# Side-chain changes in a helical minibinder against the toxin CcdB

The starting design is a 71-residue minibinder that lays two helices across the toxin CcdB from Alphaproteobacteria.

Target sequence: MARFDVHRLKGAPDLLVVNVQAEFLDHLGSRVVVPLAPLGSVRQEVFSTLKPEIEVGGEPYILSTPDLGAALLSEFGEYVANVEARYRDDITRALDVLLTGF

Starting design: SEEIRRILAEIERGQGEMEAFLRDFLRRRASGEANSEAAIQAFRRENTEQVKEVLRMQFELERLMEEAAAQ

Backbone model:
Amino acid sequence: MARFDVHRLKGAPDLLVVNVQAEFLDHLGSRVVVPLAPLGSVRQEVFSTLKPEIEVGGEPYILSTPDLGAALLSEFGEYVANVEARYRDDITRALDVLLTGF
Amino acid sequence: SEEIRRILAEIERGQGEMEAFLRDFLRRRASGEANSEAAIQAFRRENTEQVKEVLRMQFELERLMEEAAAQ
């Protein structure tokens, strides 16, 4: 799996996650992930630098950056898309905002 | 390069501890144990804090590796 791949998780049928782990750590048994929340599930939330919009498969999602976590390789299910070409900068900026405490 | 090696070792140790924590939590959930809302929220808080620490180190290491490659 590559950085910025979007996957489903086996234990959560409707959850999509974005792999944000640096590729020089691909030997590790887990990946740092950020959940994608469907836009229709978010009431009147305004997109922000911390929570940008990510389109996957023609559907809008919000990058739920504060809910970042980790998943074991065994937890990853279906590959859905890679979003690097379109969203690398937005995702990296969101993570930077999270880590600097804004 | 010694700084790069040190940071990489810290990432591997921290992520290894996080993996053990995840395996334990998943095992408990499969047995019907940690399924209360309180237990799930406690897990989420600790998981997120562990991951933020590891991710900070990943970003620092990426920066150092980029600087070394530019020489």
């Amino acid at each position: 799996m590559a950085r910025f791949d979007v996957h489903r998780l086996k234990g959560a049928p409707d959850l999509l996650v974005v792999n944000v782990q640096a590729e020089f750590l691909d030997h590790l048994g887990s990946r740092v992930v950020v959940p994608l929340a469907p836009l229709g599930s978010v009431r009147q939330e305004v997109f922000s630098t911390l929570k940008p919009e990510i389109e996957v498969g023609g559907e809008p999602y919000i990058l739920s950056t504060p809910d970042l976590g980790a998943a074991l390789l065994s937890e990853f299910g279906e590959y859905v898309a890679n979003v690097e070409a379109r969203y690398r900068d937005d995702i990296t900026r969101a993570l930077d905002v999270l880590l600097t405490g804004f | 390069s010694e700084e790069i090696r040190r940071i990489l070792a810290e990432i591997e140790r921290g992520q290894g501890e996080m993996e053990a924590f995840l395996r334990d939590f998943l095992r408990r959930r499969a047995s019907g144990e940690a399924n209360s809302e309180a237990a799930i929220q406690a897990f989420r808080r600790e998981n997120t804090e562990q991951v933020k620490e590891v991710l900070r180190m990943q970003f620092e290491l990426e920066r150092l590796m980029e600087e070394a490659a530019a020489q």

On the binder's first helix, Gln15 and Glu19 hydrogen-bond around target Ser30, while Met18 and Leu22 cover the target strand running from Ala70 to Leu72. On the second, Leu55 and Phe59 meet the target's helical Leu95 and Leu99, and Leu61, Glu62 and Met65 gather around target Phe24. All structures here are computed, so every effect on binding is a prediction rather than a measurement.

Each mutant is built on the current lead, initially the starting design, and its changes are carried forward only if it improves on that lead.

## Lys52 to Phe

Binder Lys52, on the second helix, rests against target Leu98 and Leu99. The change to Phe is predicted to be roughly neutral for binding. The ring meets the same leucines, suggesting that lysine's hydrocarbon stem already provides adequate packing.

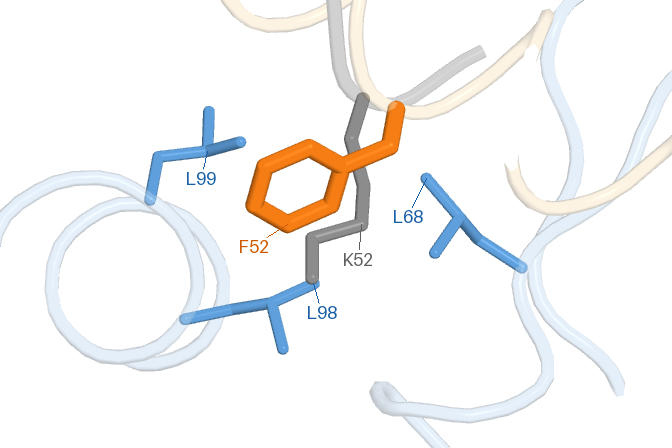
Lys52 to Phe, with the old side chain in gray, the new one in orange, and target Leu68, Leu98 and Leu99 in blue. Dashes in these pictures mark polar contacts in a single prediction; the text follows the consensus of the predictions, so the two can differ.

## Arg44 to Ala and Glu62 to His

On the second helix, Arg44 has no lasting target contact, while Glu62 forms a salt bridge with target Arg3 and touches Ala22 and Phe24. In silico, these changes should lower affinity for the target. Neither new residue holds a contact, and binder Met65 leaves target Phe24. The lost salt bridge is a plausible cause, although this mutant does not separate the changes.

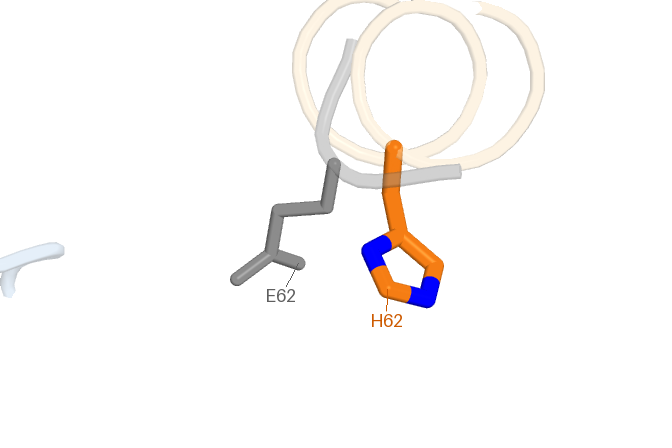
Glu62 to His, with the old binder laid onto the new pose and no target residue close enough to draw.

## Leu61 to Pro

Binder Leu61 lies against Phe24 in a target loop. Proline here is expected to weaken binding greatly. It only grazes the ring and, lacking a backbone amide hydrogen, probably disturbs the helix that also presents Glu62 and Met65.

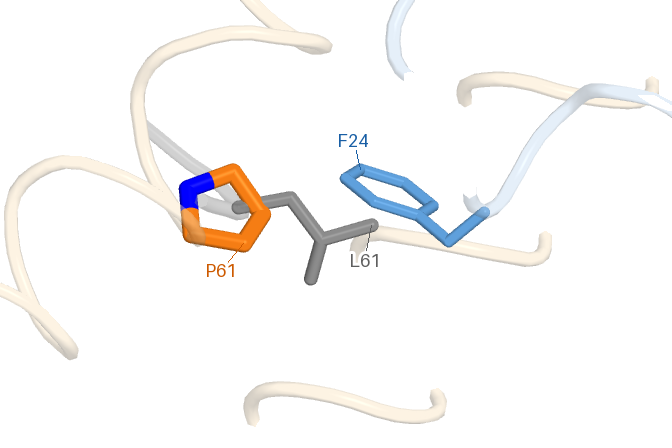
Leu61 to Pro beside target Phe24.

## Arg44 to Lys

This change preserves the positive charge of binder Arg44, which has no steady partner on the target. The predicted affinity roughly equals that of the current lead. Lys44 is similarly unengaged. Binder Asn47 gains contact with target Gly69 and a hydrogen bond to the Ala70 backbone, without evident benefit.

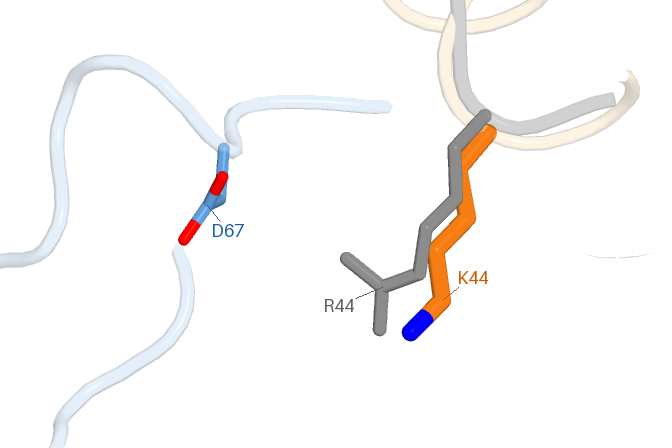
Arg44 to Lys near target Asp67.

## Leu22 to Ile

Binder Leu22, on the first helix, covers target Ala70, Ala71 and Leu72. The model indicates improved binding with isoleucine, and this mutant becomes the current lead. Ile22 touches target Ala70 and Leu72, and its branch nearer the backbone may fit the strand better. The binder's Asn47 contacts appear again, but they also accompany the neutral Lys44, so contacts alone do not explain the gain.

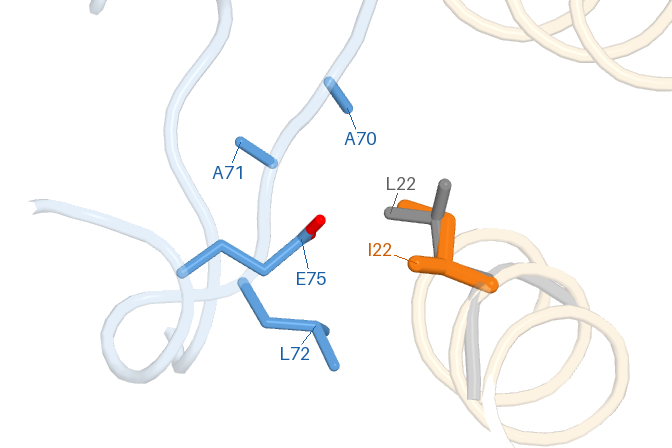
Leu22 to Ile with target Ala70, Ala71, Leu72 and Glu75.

## Lys52 to Trp and Leu61 to Ala

In the current lead, Lys52 touches target Leu68, Leu98 and Leu99, and Leu61 touches target Phe24. The paired change hurts predicted binding. Trp52 misses target Leu99, Ala61 still reaches Phe24, and binder Asn47 and Thr48 lose their hydrogen bonds to the target backbone. Either tryptophan's bulk or alanine's thinner coverage could be responsible.

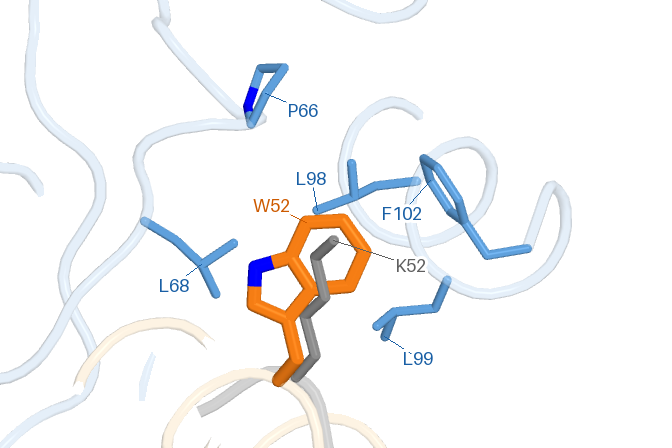
Lys52 to Trp among target Pro66, Leu68, Leu98, Leu99 and Phe102.

## Glu62 to Ala

Binder Glu62, the partner of target Arg3, Ala22 and Phe24, now changes alone. In silico, alanine should reduce affinity. Ala62 retains only the Phe24 contact. Together with the earlier histidine mutant, this supports the inference that the charge pair with Arg3 matters.

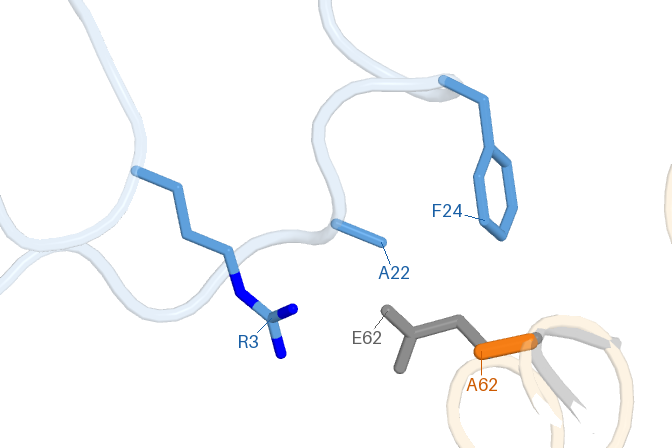
Glu62 to Ala with target Arg3, Ala22 and Phe24.

## Glu12 to Lys

Binder Glu12, on the first helix, hydrogen-bonds to His27 in a target loop. Lysine is expected to weaken binding. It lies against His27 without the hydrogen bond, so the cost could stem from either the missing bond or the reversed charge.

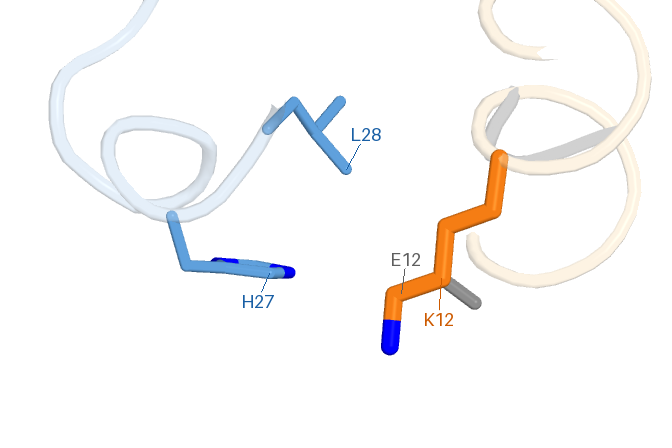
Glu12 to Lys beside target His27 and Leu28.

## Glu19 to Phe

Binder Glu19 hydrogen-bonds to the backbone of target Gly29 and Ser30 and to the Ser30 side chain, and also touches Leu72. The computed affinity with phenylalanine trails that of the current lead. The ring contacts Gly29 and Leu72 but cannot replace the hydrogen bonds, probably leaving target polar groups unsatisfied. Binder Gln15 also loses its bond to the target Ser30 backbone.

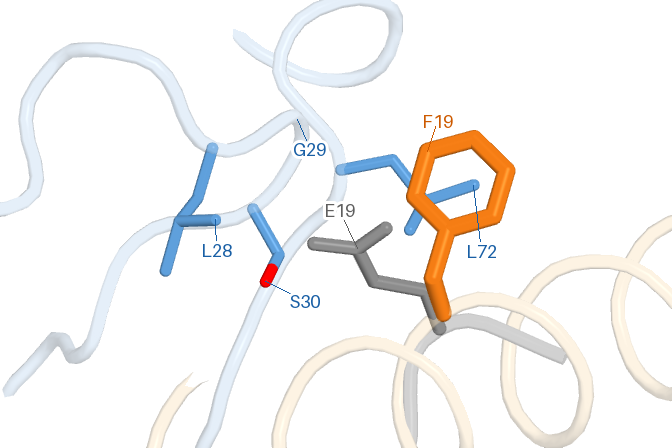
Glu19 to Phe with target Leu28, Gly29, Ser30 and Leu72.

## Glu19 to His

The same glutamate, bonded to target Gly29 and Ser30, is exchanged for a polar ring. The model reports severely impaired binding. His19 touches target Gly29 and Leu72 and forfeits the same hydrogen bonds, suggesting that polarity cannot substitute for the carboxylate's geometry and charge. The contacts do not explain why the penalty exceeds phenylalanine's.

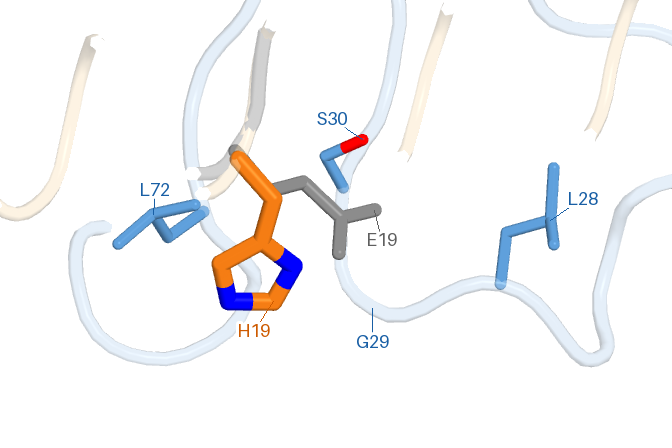
Glu19 to His with target Leu28, Gly29, Ser30 and Leu72.

## Glu12 to Val

A small nonpolar residue replaces binder Glu12, the hydrogen-bond partner of target His27. The change is about neutral for predicted binding. Val12 gives up the bond and leans on target Leu28. The bond therefore seems replaceable, and lysine's penalty more likely reflects its positive charge.

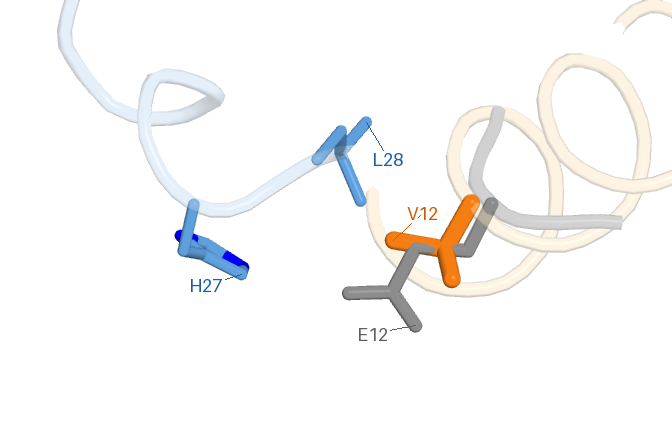
Glu12 to Val beside target His27 and Leu28.

## Glu12 to Thr and Lys52 to Val

Binder Glu12 bonds to target His27, while Lys52 spans target Leu68, Leu98 and Leu99. In silico, shortening both should not appreciably alter affinity. Thr12 only brushes target Leu28, and Val52 scarcely reaches target Leu68 and Leu99, which suggests that neither original side chain is essential.

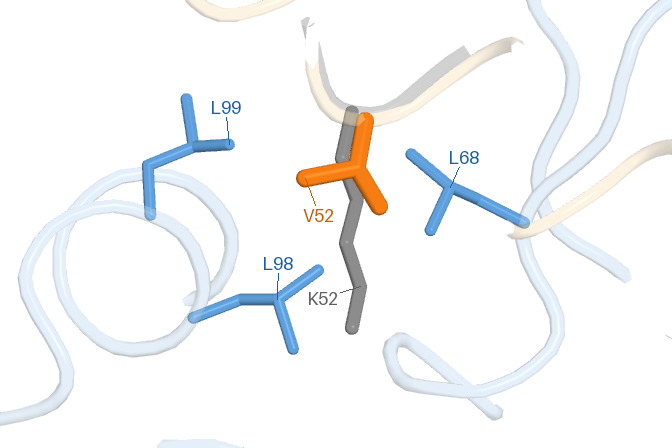
Lys52 to Val with target Leu68, Leu98 and Leu99.

## Glu12 to Arg and Leu26 to Met

Along the first helix, Glu12 bonds to target His27 and Leu26 rests on target Glu75. These changes are expected to weaken binding. Met26 keeps its predecessor's contact, whereas Arg12 hardly meets His27. The result echoes Lys12 and fits a penalty for positive charge, although a contribution from methionine cannot be excluded.

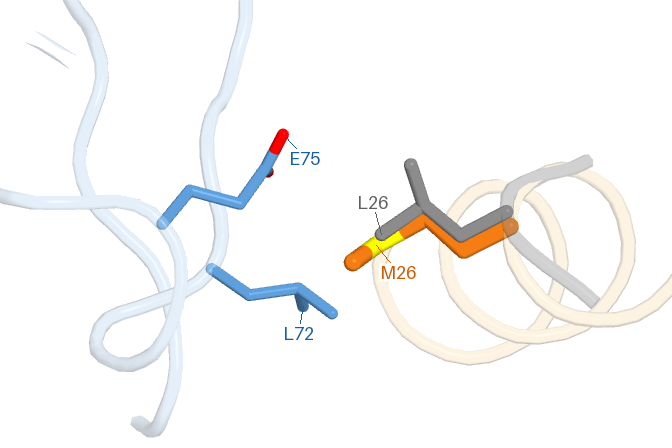
Leu26 to Met near target Leu72 and Glu75.

## Lys52 to Leu and Arg56 to Val

Binder Lys52 contacts target Leu68, Leu98 and Leu99, and Arg56, one helical turn along, skims Leu99. The modelled affinity of this mutant approximately matches that of the current lead. Leu52 meets target Leu68 and Leu98, and Val56 settles on Leu99. Any benefit may be offset as binder Leu55 leaves target Leu95 and Gln58 loses its bond to the target Ala22 backbone.

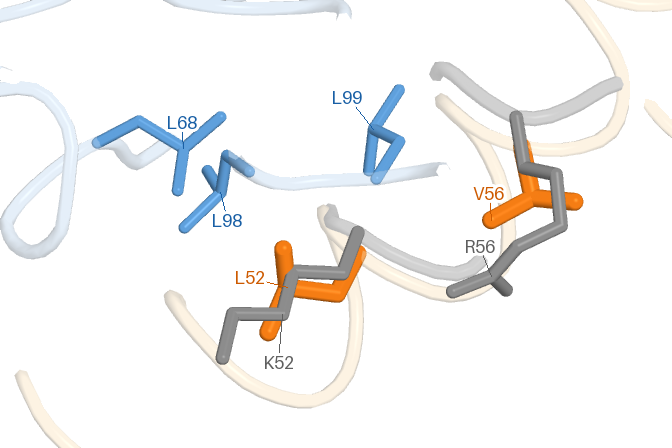
Lys52 to Leu and Arg56 to Val with target Leu68, Leu98 and Leu99.

## Arg23 to Pro

Binder Arg23 lies against target Leu72. The model predicts greatly impaired binding with proline. Pro23 touches target Leu72 and Glu75, and binder Arg44 gains a salt bridge to target Asp67, while binder Asn47 loses its contacts. Proline probably distorts the first helix near Glu19 and Ile22, outweighing the new interactions.

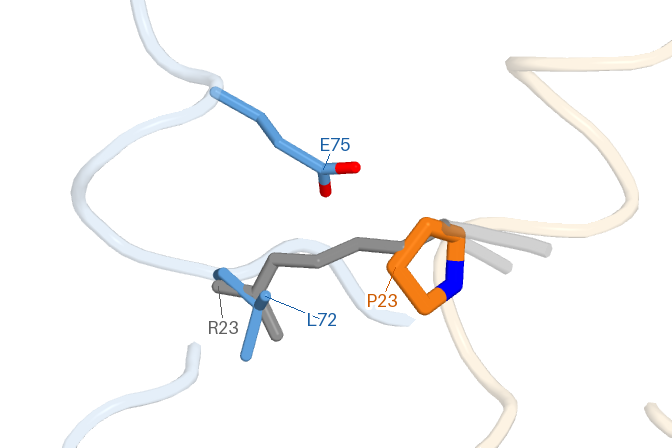
Arg23 to Pro near target Leu72 and Glu75, with the old binder laid onto the new pose.

## Gln15 to His and Met18 to Ile

Binder Gln15 hydrogen-bonds to target Gln21 and Ser30 and touches Leu28, while Met18 covers target Ala70. Together the changes help predicted binding, and both join Ile22 in the current lead. His15 keeps the Leu28 contact and a bond to Ser30, and Ile18 only grazes Ala70. These sparser contacts do not explain the gain. Less flexible side chains may cost less to fix in place, but neither change can be credited alone.

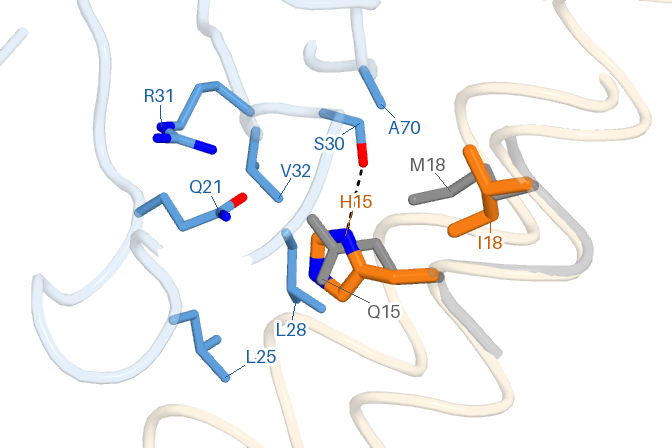
Gln15 to His and Met18 to Ile with target Gln21, Leu25, Leu28, Ser30, Arg31, Val32 and Ala70.

## Glu12 to Leu and Lys52 to Phe

Binder Glu12 now contacts target His27 and Leu28, and Lys52 still spans target Leu68, Leu98 and Leu99. In silico, this pair should leave affinity essentially unchanged. Leu12 rests on target Leu28 and Phe52 on target Leu98 and Leu99, consistent with both positions tolerating nonpolar residues without rewarding them.

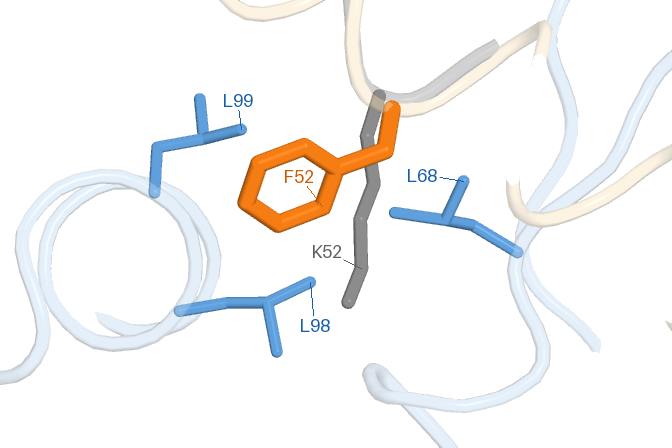
Lys52 to Phe with target Leu68, Leu98 and Leu99.

## Ile11 to Tyr

Binder Ile11, on the first helix, sits against Leu25 in a target loop. Tyrosine is expected to weaken binding. It reaches both Leu25 and Leu28, but binder Leu55 loses contact with target Val32. The larger ring may crowd the loop and loosen neighboring packing.

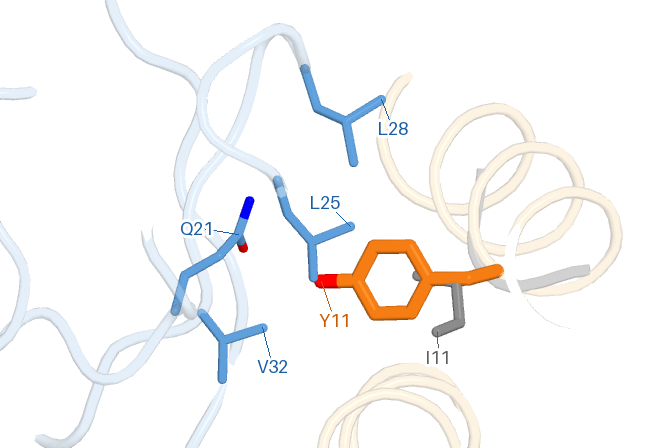
Ile11 to Tyr with target Gln21, Leu25, Leu28 and Val32.

## Val51 to Ala

Binder Val51, on the second helix, contacts target Val32, Leu68, Gly69 and Ala70. The predicted affinity with alanine exceeds that of the current lead, and the change is kept. Ala51 touches only Gly69, while binder Leu55 gains target Val20. A smaller side chain may let the helix settle closer to the target's strands.

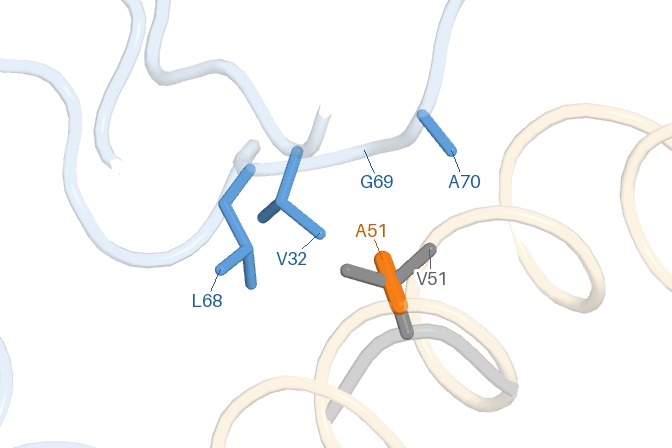
Val51 to Ala with target Val32, Leu68, Gly69 and Ala70.

## Gln15 to His, Met18 to Ile, Leu22 to Ile and Val51 to Ala together

The best design of the series carries these four changes. Its predicted binding is far better than that of the starting design, and its interface is modelled with confidence.

Final design: SEEIRRILAEIERGHGEIEAFIRDFLRRRASGEANSEAAIQAFRRENTEQAKEVLRMQFELERLMEEAAAQ

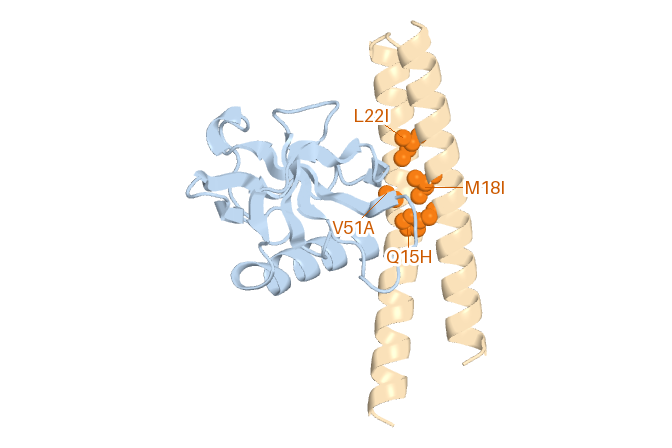
The final complex, with the target in pale blue, the binder in pale orange, and side chains that differ from the start as orange spheres.

## What CcdB asks of a binder

The predictions favor two glutamates on the binder: Glu19 to hydrogen-bond with target Gly29 and Ser30, and Glu62 to pair with target Arg3. Along the target strand from Gly69 to Leu72 they favor compact nonpolar side chains, namely isoleucine at binder position 22 and alanine at 51. His15 and Ile18 are favored as a pair, and isoleucine is preferred to tyrosine at 11. Binder Leu55 and Phe59 cover target Leu95 and Leu99, and binder Leu61 and Met65 cover target Phe24, although of these four only Leu61 is varied.

Binder position 52 accepts lysine, phenylalanine, leucine or valine, and position 12 accepts glutamate or the uncharged residues tried. The predictions argue against positive charge at 12, rings at 19, loss of the carboxylate at 62, and proline within either helix. Across this surface, they appear to reward well-fitted side chains on intact helices more than additional contacts.